Client: The target is a bacterial DUF2200 family protein. The site mixes hydrophobic helix surfaces with arginines, lysine and aspartates, so a binder must cover greasy patches while accommodating both kinds of charge.

The target sequence: MDRNGRIYDTAFADVYPLYVAKAERKGHTRAEVDTVITWLTGYDDARLADHLAARTSFRDFFAAAELNPRASLVTGVICGVRIEELDDELMQQIRRLDKLVDEVARGRAMSKVLREG

The starting nanobody: QGQLVESGGGLVQPGGSLRLSCADAGSTFSNYVLAWYRQAPGKERELVARIIEEDREYYADFVKGRFTISRDNAKSTLYLQMNSLKPEDTAMYYCARLNLDDSGLGLYWGQGTRVTVSA

Computed backbone of the complex, before any changes:
């Protein structure tokens, strides 16, 4: 019966390799995945590496983040839900990351992925 | 979706061993993490060990070399070999799978198997 809600307590370090593999299977790079992560969270590469080494949970990973002012422009459907309609802020940010990585894997130009106008 | 089904729990004396199994039927995902978690009464669920498809293992600090996670791909079965068991290892043990597909990230749990370590 306990089939949801546990993603928040999952270490980001256990998910990160899955994001990288998704992108690499489509001919894209770890550097591109790191770009969208750091864009979304406001972390630099060193801080990201620290979170990976510390096995920071998703909850704490996003709690410490200084989200990009343009994060709210990351909208649309991912995982069967519309991101802008999610009530739970933490789940919304996780789905925004899912969406950004999906866009990298689909080969969208990085300027578009980062909502740079 | 396949269902995760744990087995192998039971009552054992301190210092004893158990091998937990998790049948991961029906999974066709190639991009996933498998893990064992545990939850003692009144405590938060905590990671015991996980294995990434590339056979990269991670163990929680409290394991201290006593447990070994492994996967038999031919049988689609995840194992946790638990040696030198202590009373503080008493808990419900859960198998988990974390997948990433075109739809995004998903987390799936089994029903758990109980391990009791007491004199």
């Amino acid at each position: 019966m306990d089939r949801n809600g546990r993603i928040y307590d999952t270490a980001f370090a256990d998910v990160y390799p899955l994001y990288v593999a998704k992108a690499e299977r489509k001919g894209h790079t770890r550097a591109e995945v790191d770009t969208v992560i750091t864009w979304l969270t406001g972390y630099d590469d060193a801080r990201l590496a620290d979170h990976l080494a510390a096995r920071t949970s998703f909850r704490d990973f996003f709690a410490a983040a200084e989200l990009n002012p343009r994060a709210s422009l990351v909208t649309g459907v991912i995982c069967g839900v519309r991101i802008e309609e999610l009530d739970d802020e933490l789940m919304q940010q996780i789905r925004r990351l899912d969406k950004l990585v999906d866009e990298v894997a689909r080969g969208r130009a990085m300027s578009k992925v980062l909502r740079e106008g | 979706q396949g269902q995760l089904v744990e087995s192998g729990g039971g009552l054992v004396q301190p210092g004893g061993s158990l091998r937990l199994s998790c049948a991961d039927a029906g999974s066709t995902f190639s991009n996933y993490v498998l893990a064992w978690y545990r939850q003692a009464p009144g405590k938060e669920r905590e990671l015991v060990a996980r294995i990434i498809e590339e056979d990269r293992e991670y163990y929680a600090d409290f394991v201290k070399g006593r447990f070994t996670i492994s996967r038999d791909n031919a049988k689609s079965t995840l194992y946790l070999q638990m040696n030198s068991l202590k009373p503080e290892d008493t808990a419900m043990y859960y198998c988990a799978r974390l997948n990433l597909d075109d739809s995004g990230l998903g987390l799936y749990w089994g029903q758990g198997t109980r391990v009791t370590v007491s004199a």

Consultant: All structures and outcomes here come from computation, not experiment. Numbering runs sequentially along each chain, without an antibody scheme, and residues are the binder's unless assigned to the target.

Client: Y58 in CDR2 rests against target R55, and N99 in CDR3 grazes target L18. Choose one label for Y58->R with N99->D: beneficial, detrimental or neutral.

Consultant: Detrimental, and strongly so in the prediction. R58 puts a positive charge beside target R55, so repulsion is a likely cause. D99 still grazes target L18, while L98 loses target V15.

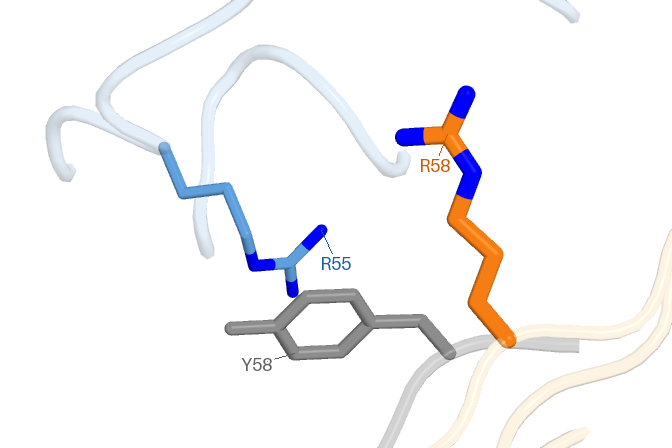
Y58->R beside target R55, with the old side chain gray, the new one orange and target residues blue. Each close-up shows one of several predicted models, with close polar atoms joined by dashes; only those that persist from model to model count as bonds in the text.

Client: In CDR1, N31 and V33 touch target L18, with N31 also hydrogen-bonding to its backbone. Y58 meets target R55, and L98 covers target V15 and L18. Do N31->T, V33->I, Y58->L and L98->I make a better binder?

Consultant: No, a worse one, as modelled. T31 lacks the hydrogen bond, I33 shifts to target D14, and L58 keeps its neighbor. I98 only skims target T10 and L18. The lost bond and looser packing may both contribute.

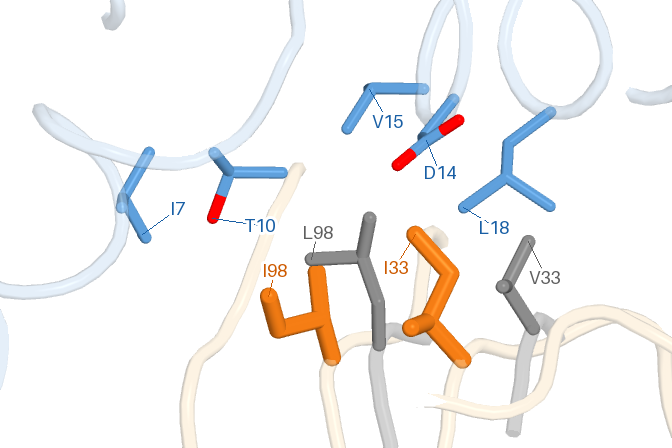
L98->I and V33->I near target T10, D14, V15 and L18.

Client: N31 bonds to target L18's backbone, and I52 in CDR2 hardly reaches target P17. Would N31->L with I52->F make the binder better?

Consultant: Probably, yes: predicted binding improves, and this candidate becomes the incumbent, the design to beat. L31 lies against target R25, and F52 covers target D14 and P17. E53 gains a salt bridge to target R25, and Y58 a hydrogen bond to target R55. The larger ring plausibly fills a gap, though neither change is tested alone.

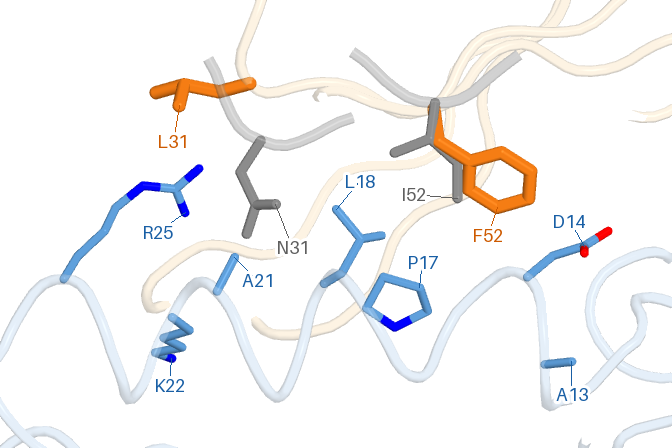
I52->F and N31->L with target D14, P17, L18 and R25.

Client: F52 covers target D14 and P17. In CDR3, S103 touches target C79, and G104 brushes target I78, R95 and D98. L105 nestles against target I7, V15 and F58, its backbone bonding to target R95 and D98. Do F52->H, S103->W, G104->L and L105->Y compromise binding relative to the incumbent?

Consultant: Yes, predicted binding is badly compromised. No reliable bound arrangement emerges. Three bulkier neighbors might overcrowd CDR3, but there are no contacts to confirm that.

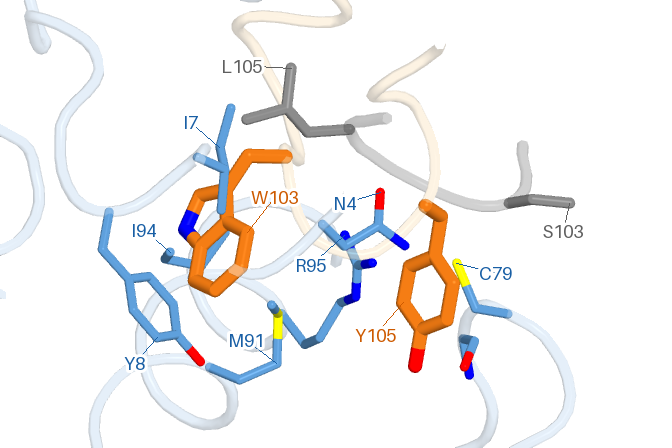
L105->Y and S103->W laid onto the earlier pose, near target I7, C79 and R95.

Client: S30 has no stable partner, L31 and E53 engage target R25, and F52 meets target D14 and P17. True or false: S30->R, L31->I, F52->Y and E53->R would outperform the incumbent.

Consultant: False, they are expected to underperform by far. I31 spreads over target L18, A21, K22 and R25, Y52 adds a hydrogen bond to target D14, and R30 stays free. But R53 replaces a salt bridge with like charge beside target R25, which may outweigh those gains.

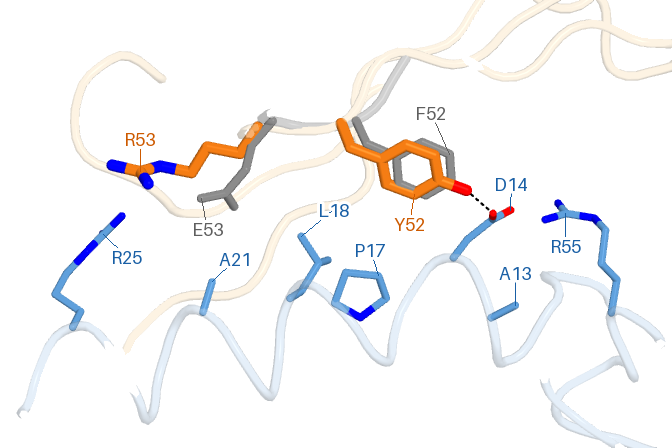
F52->Y and E53->R with target D14, P17 and R25.

Client: F52 sits on target D14 and P17, R56 skims that proline, D101's backbone bonds to target K22, and S103 touches target C79. Are F52->R, R56->V, D101->A and S103->W predicted to improve on the incumbent?

Consultant: No, they are a long step backward. The binder's placement becomes uncertain, so blaming the lost ring or the bulky tryptophan is only conjecture.

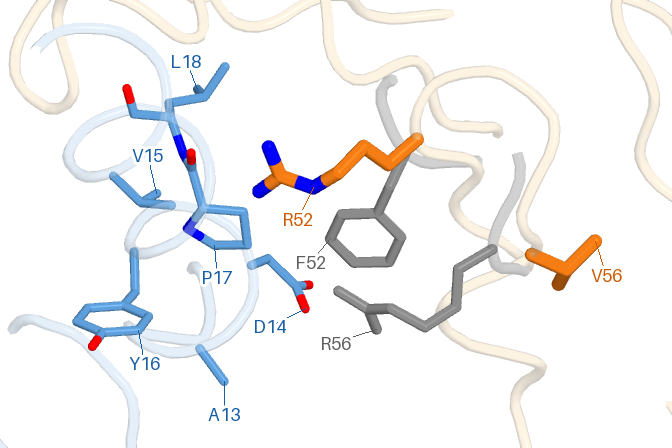
F52->R and R56->V superimposed on the earlier pose, near target D14, P17 and L18.

Client: L31 contacts target R25, F52 covers target D14 and P17, D55 has no steady partner, and R56 grazes target P17. Are L31->N, F52->Y, D55->G and R56->K beneficial, detrimental or neutral?

Consultant: Heavily detrimental, by prediction. Giving up leucine's packing could matter, but without a trustworthy complex the cause stays open.

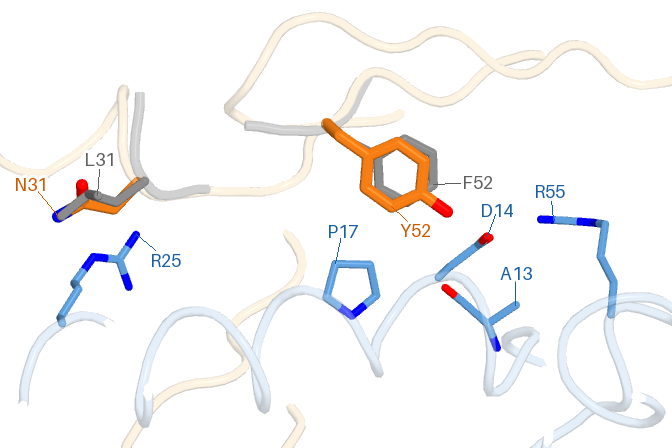
F52->Y and L31->N laid onto the earlier pose, near target D14, P17 and R25.

Client: E53 pairs with target R25, E54 is unengaged, N99 brushes target L18, and S103 meets target C79. Do E53->S, E54->S, N99->D and S103->D give a better binder?

Consultant: No, a much worse one in the model, with no dependable docking. Serine cannot keep the salt bridge to target R25, which is one possible reason.

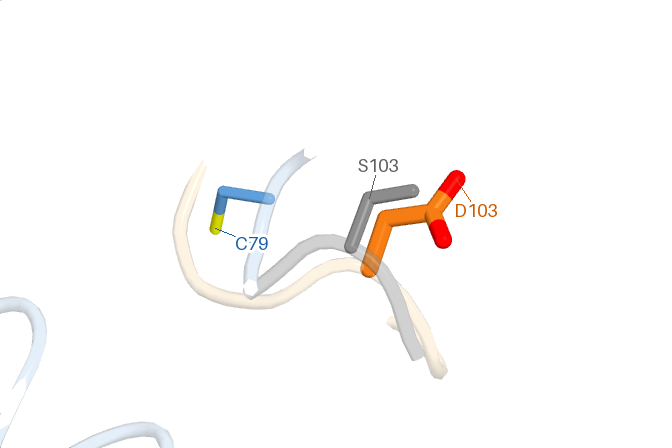
S103->D beside target C79.

Client: Would just E53->Y and S103->D help, replacing the partners of target R25 and C79 respectively?

Consultant: Probably not; the prediction looks worse. Y53 leans on target L18, D103 makes a backbone-to-backbone hydrogen bond with target C79, and L31 gains target A21 and K22. That apparently fails to repay losing the salt bridge and Y58's hydrogen bond to target R55.

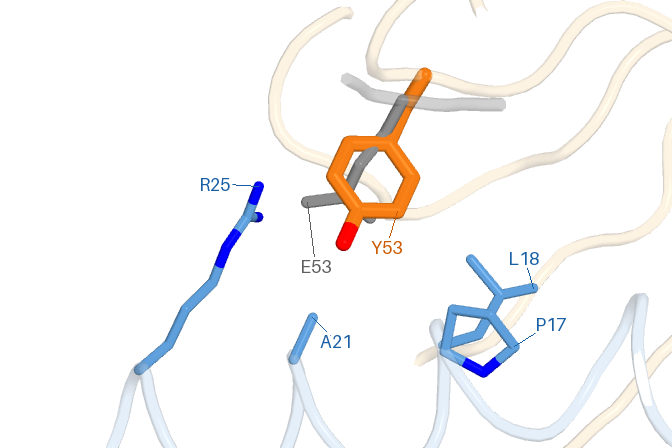
E53->Y among target P17, L18, A21 and R25.

Client: R50 in CDR2 forms a salt bridge with target D14. R56 skims target P17, L98 touches target V15, and S103 target C79. Do R50->K, R56->H, L98->I and S103->D compromise binding?

Consultant: Yes, severely, as computed. K50 keeps the bridge but sits near target R55's positive charge, H56 is disengaged, and I98 moves to target L18. D103 bonds to target C79's backbone, and L31 gains target A21 and K22. F52 trades target D14 for L18, and Y58 loses its hydrogen bond. Even conservative replacements seem able to unsettle the fit.

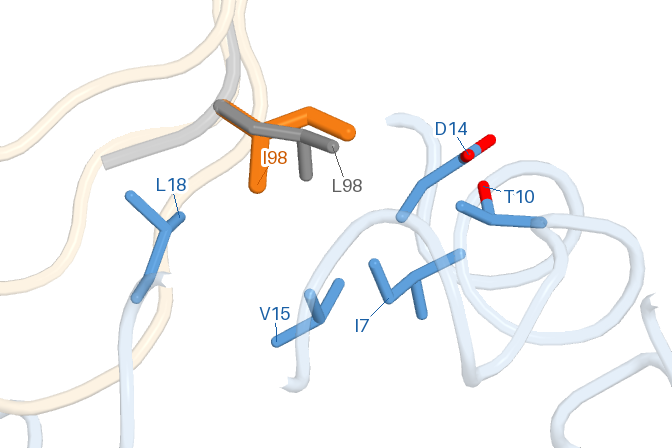
L98->I near target I7, T10, V15 and L18.

Client: D55 and G106 lack steady contacts, N99 grazes target L18, and S103 rests on target C79. True or false: D55->G, N99->D, S103->D and G106->R would beat the incumbent.

Consultant: True, this candidate is predicted to outperform it, and all four changes carry forward. D103 hydrogen-bonds to target C79's backbone through both its own backbone and its side chain, and R106 packs against that cysteine. L31 adds target A21 and K22, while G55 and D99 have no stable partners. A firmer hold on the target loop may explain the gain. Three of these changes also occur in losing candidates, so their company seems to matter.

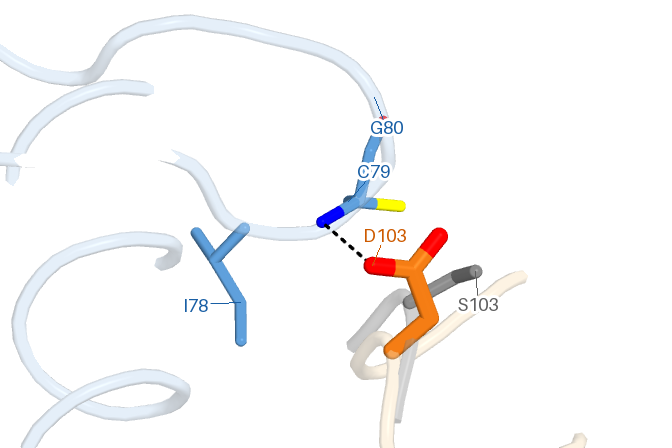
S103->D beside target I78, C79 and G80.

Client: In the new incumbent, S30 is still free and E53 still pairs with target R25. Is S30->I with E53->Y predicted to be an improvement?

Consultant: No, a step backward. I30 reaches target R25 and Y53 target L18, but the salt bridge disappears and Y58 lets go of target R55. Added packing again seems a poor substitute for the charge pair.

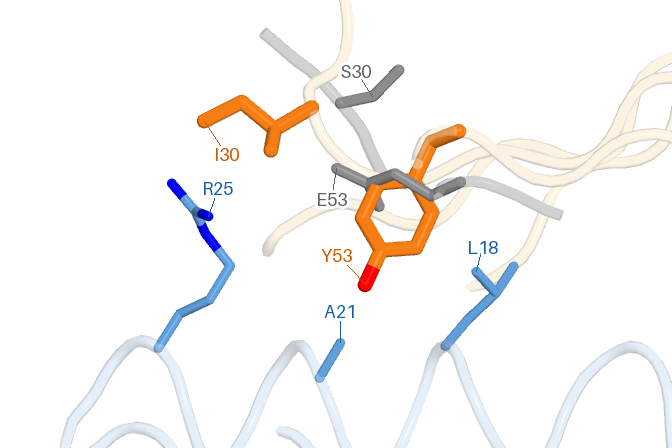
E53->Y and S30->I with target L18, A21 and R25.

Client: Y32 brushes target L18, and L100 fits against target L18, Y19 and K22. D101's backbone bonds to that lysine, and Y108 touches target M1. Which label suits Y32->F, L100->F, D101->S and Y108->F: beneficial, detrimental or neutral?

Consultant: Detrimental, by a wide predicted margin. The model finds no convincing placement. Phenylalanine may be too large for L100's niche, though the other changes could share the blame.

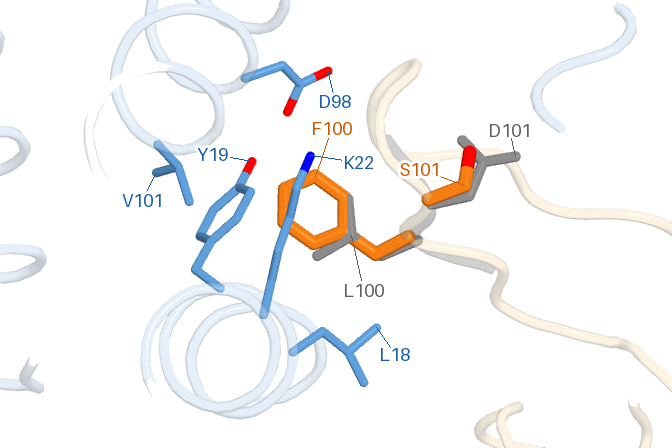
L100->F and D101->S near target L18, Y19 and K22.

Client: Neither S30 nor E57 holds on to the target. Do S30->I and E57->I make this a better binder?

Consultant: No, a far worse one, by prediction. I30 scarcely reaches target R25, and I57 has no steady partner. Elsewhere, Y58 loses its hydrogen bond to target R55, and L98 loses target V15. The effect may be indirect, since the changed residues' own contacts do not explain it.

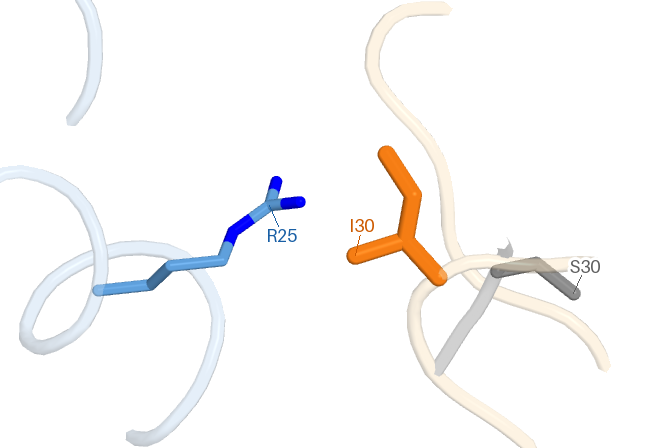
S30->I beside target R25.

Client: F52 covers target D14 and P17, while Y58 lies along target R55 and hydrogen-bonds to it. Would F52->I with Y58->R make the binder better?

Consultant: Probably not; modelled binding looks much worse. I52 loses the ring's contacts, R58 presses like charge against target R55, and L105 slips off target I7. Lost packing and repulsion plausibly combine.

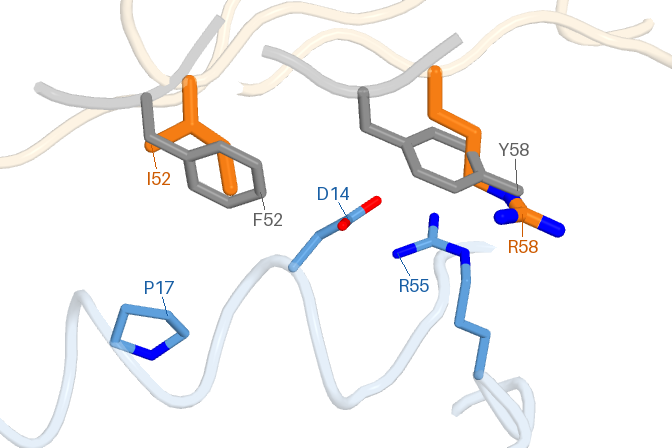
Y58->R and F52->I with target D14, P17 and R55.

Client: L100 contacts target L18, Y19 and K22, and G104 just reaches target D98. Do L100->V and G104->Y compromise binding?

Consultant: Yes, the expected loss is large, and the complex has no reliable geometry. Valine may be too short, or tyrosine may not fit where glycine allows a tight turn; the two cannot be separated here.

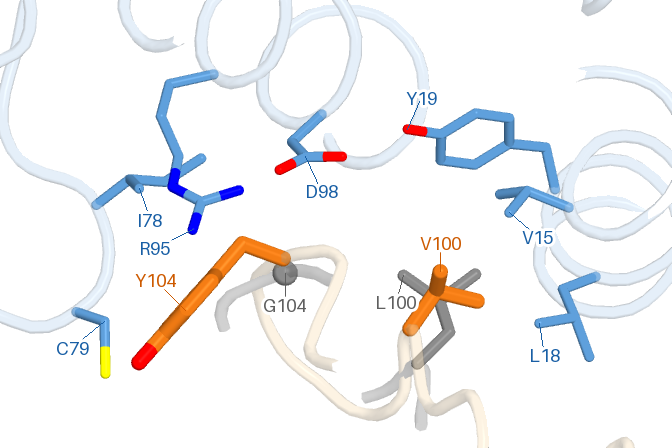
L100->V and G104->Y near target L18, Y19, R95 and D98.

Client: R50 pairs with target D14, Y58 bonds to target R55, L98 covers target V15 and L18, and D103 grips target C79. True or false: R50->Y, Y58->N, L98->Y and D103->F would outperform the incumbent.

Consultant: False, they are predicted to fall far short. No credible binding mode remains, perhaps because several polar links are disturbed while three large rings need room.

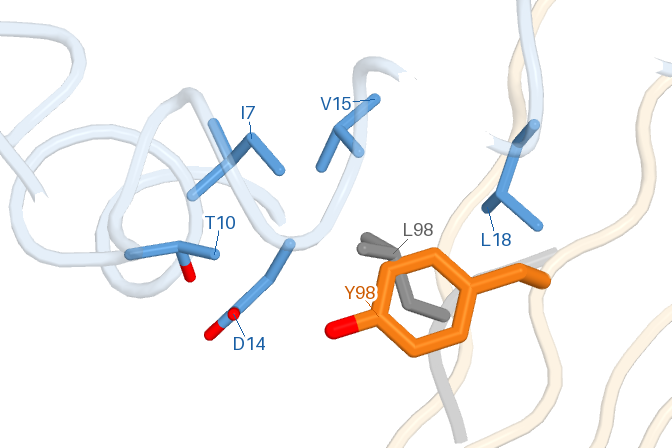
L98->Y among target I7, T10, D14, V15 and L18.

Client: E53 bridges to target R25, and R56 lightly touches target P17. Is E53->N with R56->G predicted to improve on the incumbent?

Consultant: No, it is a setback. Neutral N53 hardly reaches target R25, and G56 makes no lasting contact. The missing salt bridge is the likeliest reason, consistent with every other replacement of E53.

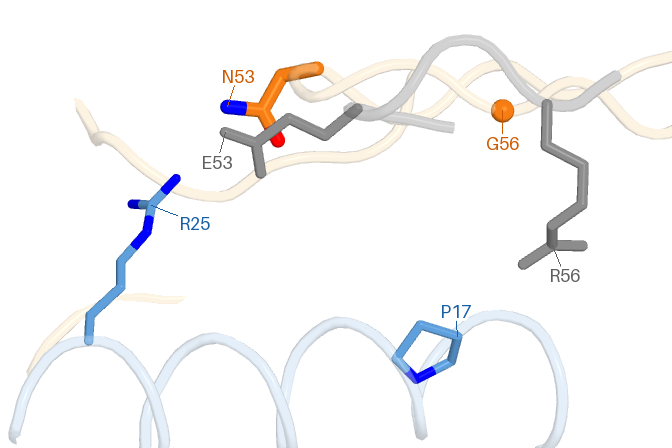
E53->N and R56->G with target P17 and R25.

Client: Which design comes out best overall?

Consultant: The one carrying N31->L, I52->F, D55->G, N99->D, S103->D and G106->R. It is predicted to bind far better than the start, with a confidently modelled interface.

Its sequence: QGQLVESGGGLVQPGGSLRLSCADAGSTFSLYVLAWYRQAPGKERELVARIFEEGREYYADFVKGRFTISRDNAKSTLYLQMNSLKPEDTAMYYCARLDLDDDGLRLYWGQGTRVTVSA

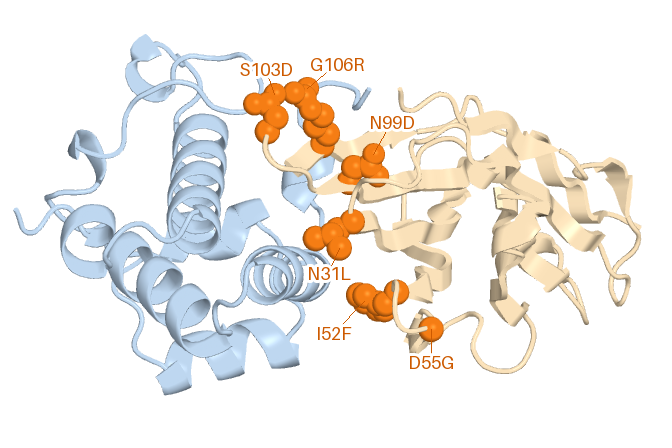
The final complex, with the target pale blue, the binder pale orange and side chains that differ from the start as orange spheres.

Client: What does this target want from a binder?

Consultant: The predictions favor leucines over its hydrophobic center: L98 on target V15 and L18, L100 on target L18, Y19 and K22, and L105 on target I7, V15 and F58. Alongside, they favor phenylalanine at 52 over target D14 and P17, and leucine at 31 against target A21, K22 and R25. L107 and framework W109 contact target D2 and R6, though neither is varied.

Around that center, they favor matched polar partners: R50 for target D14, E53 for target R25, Y58 for target R55, and D103 for target C79's backbone, with R106 packed nearby.

They disfavor arginine at 53 or 58, facing the target's own arginines, as well as surrendering E53's salt bridge, replacing F52, putting beta-branched residues at 98 or 100, and adding large rings at 98, 100 or 103 to 105. Every candidate combines changes, so each single-position preference remains an inference.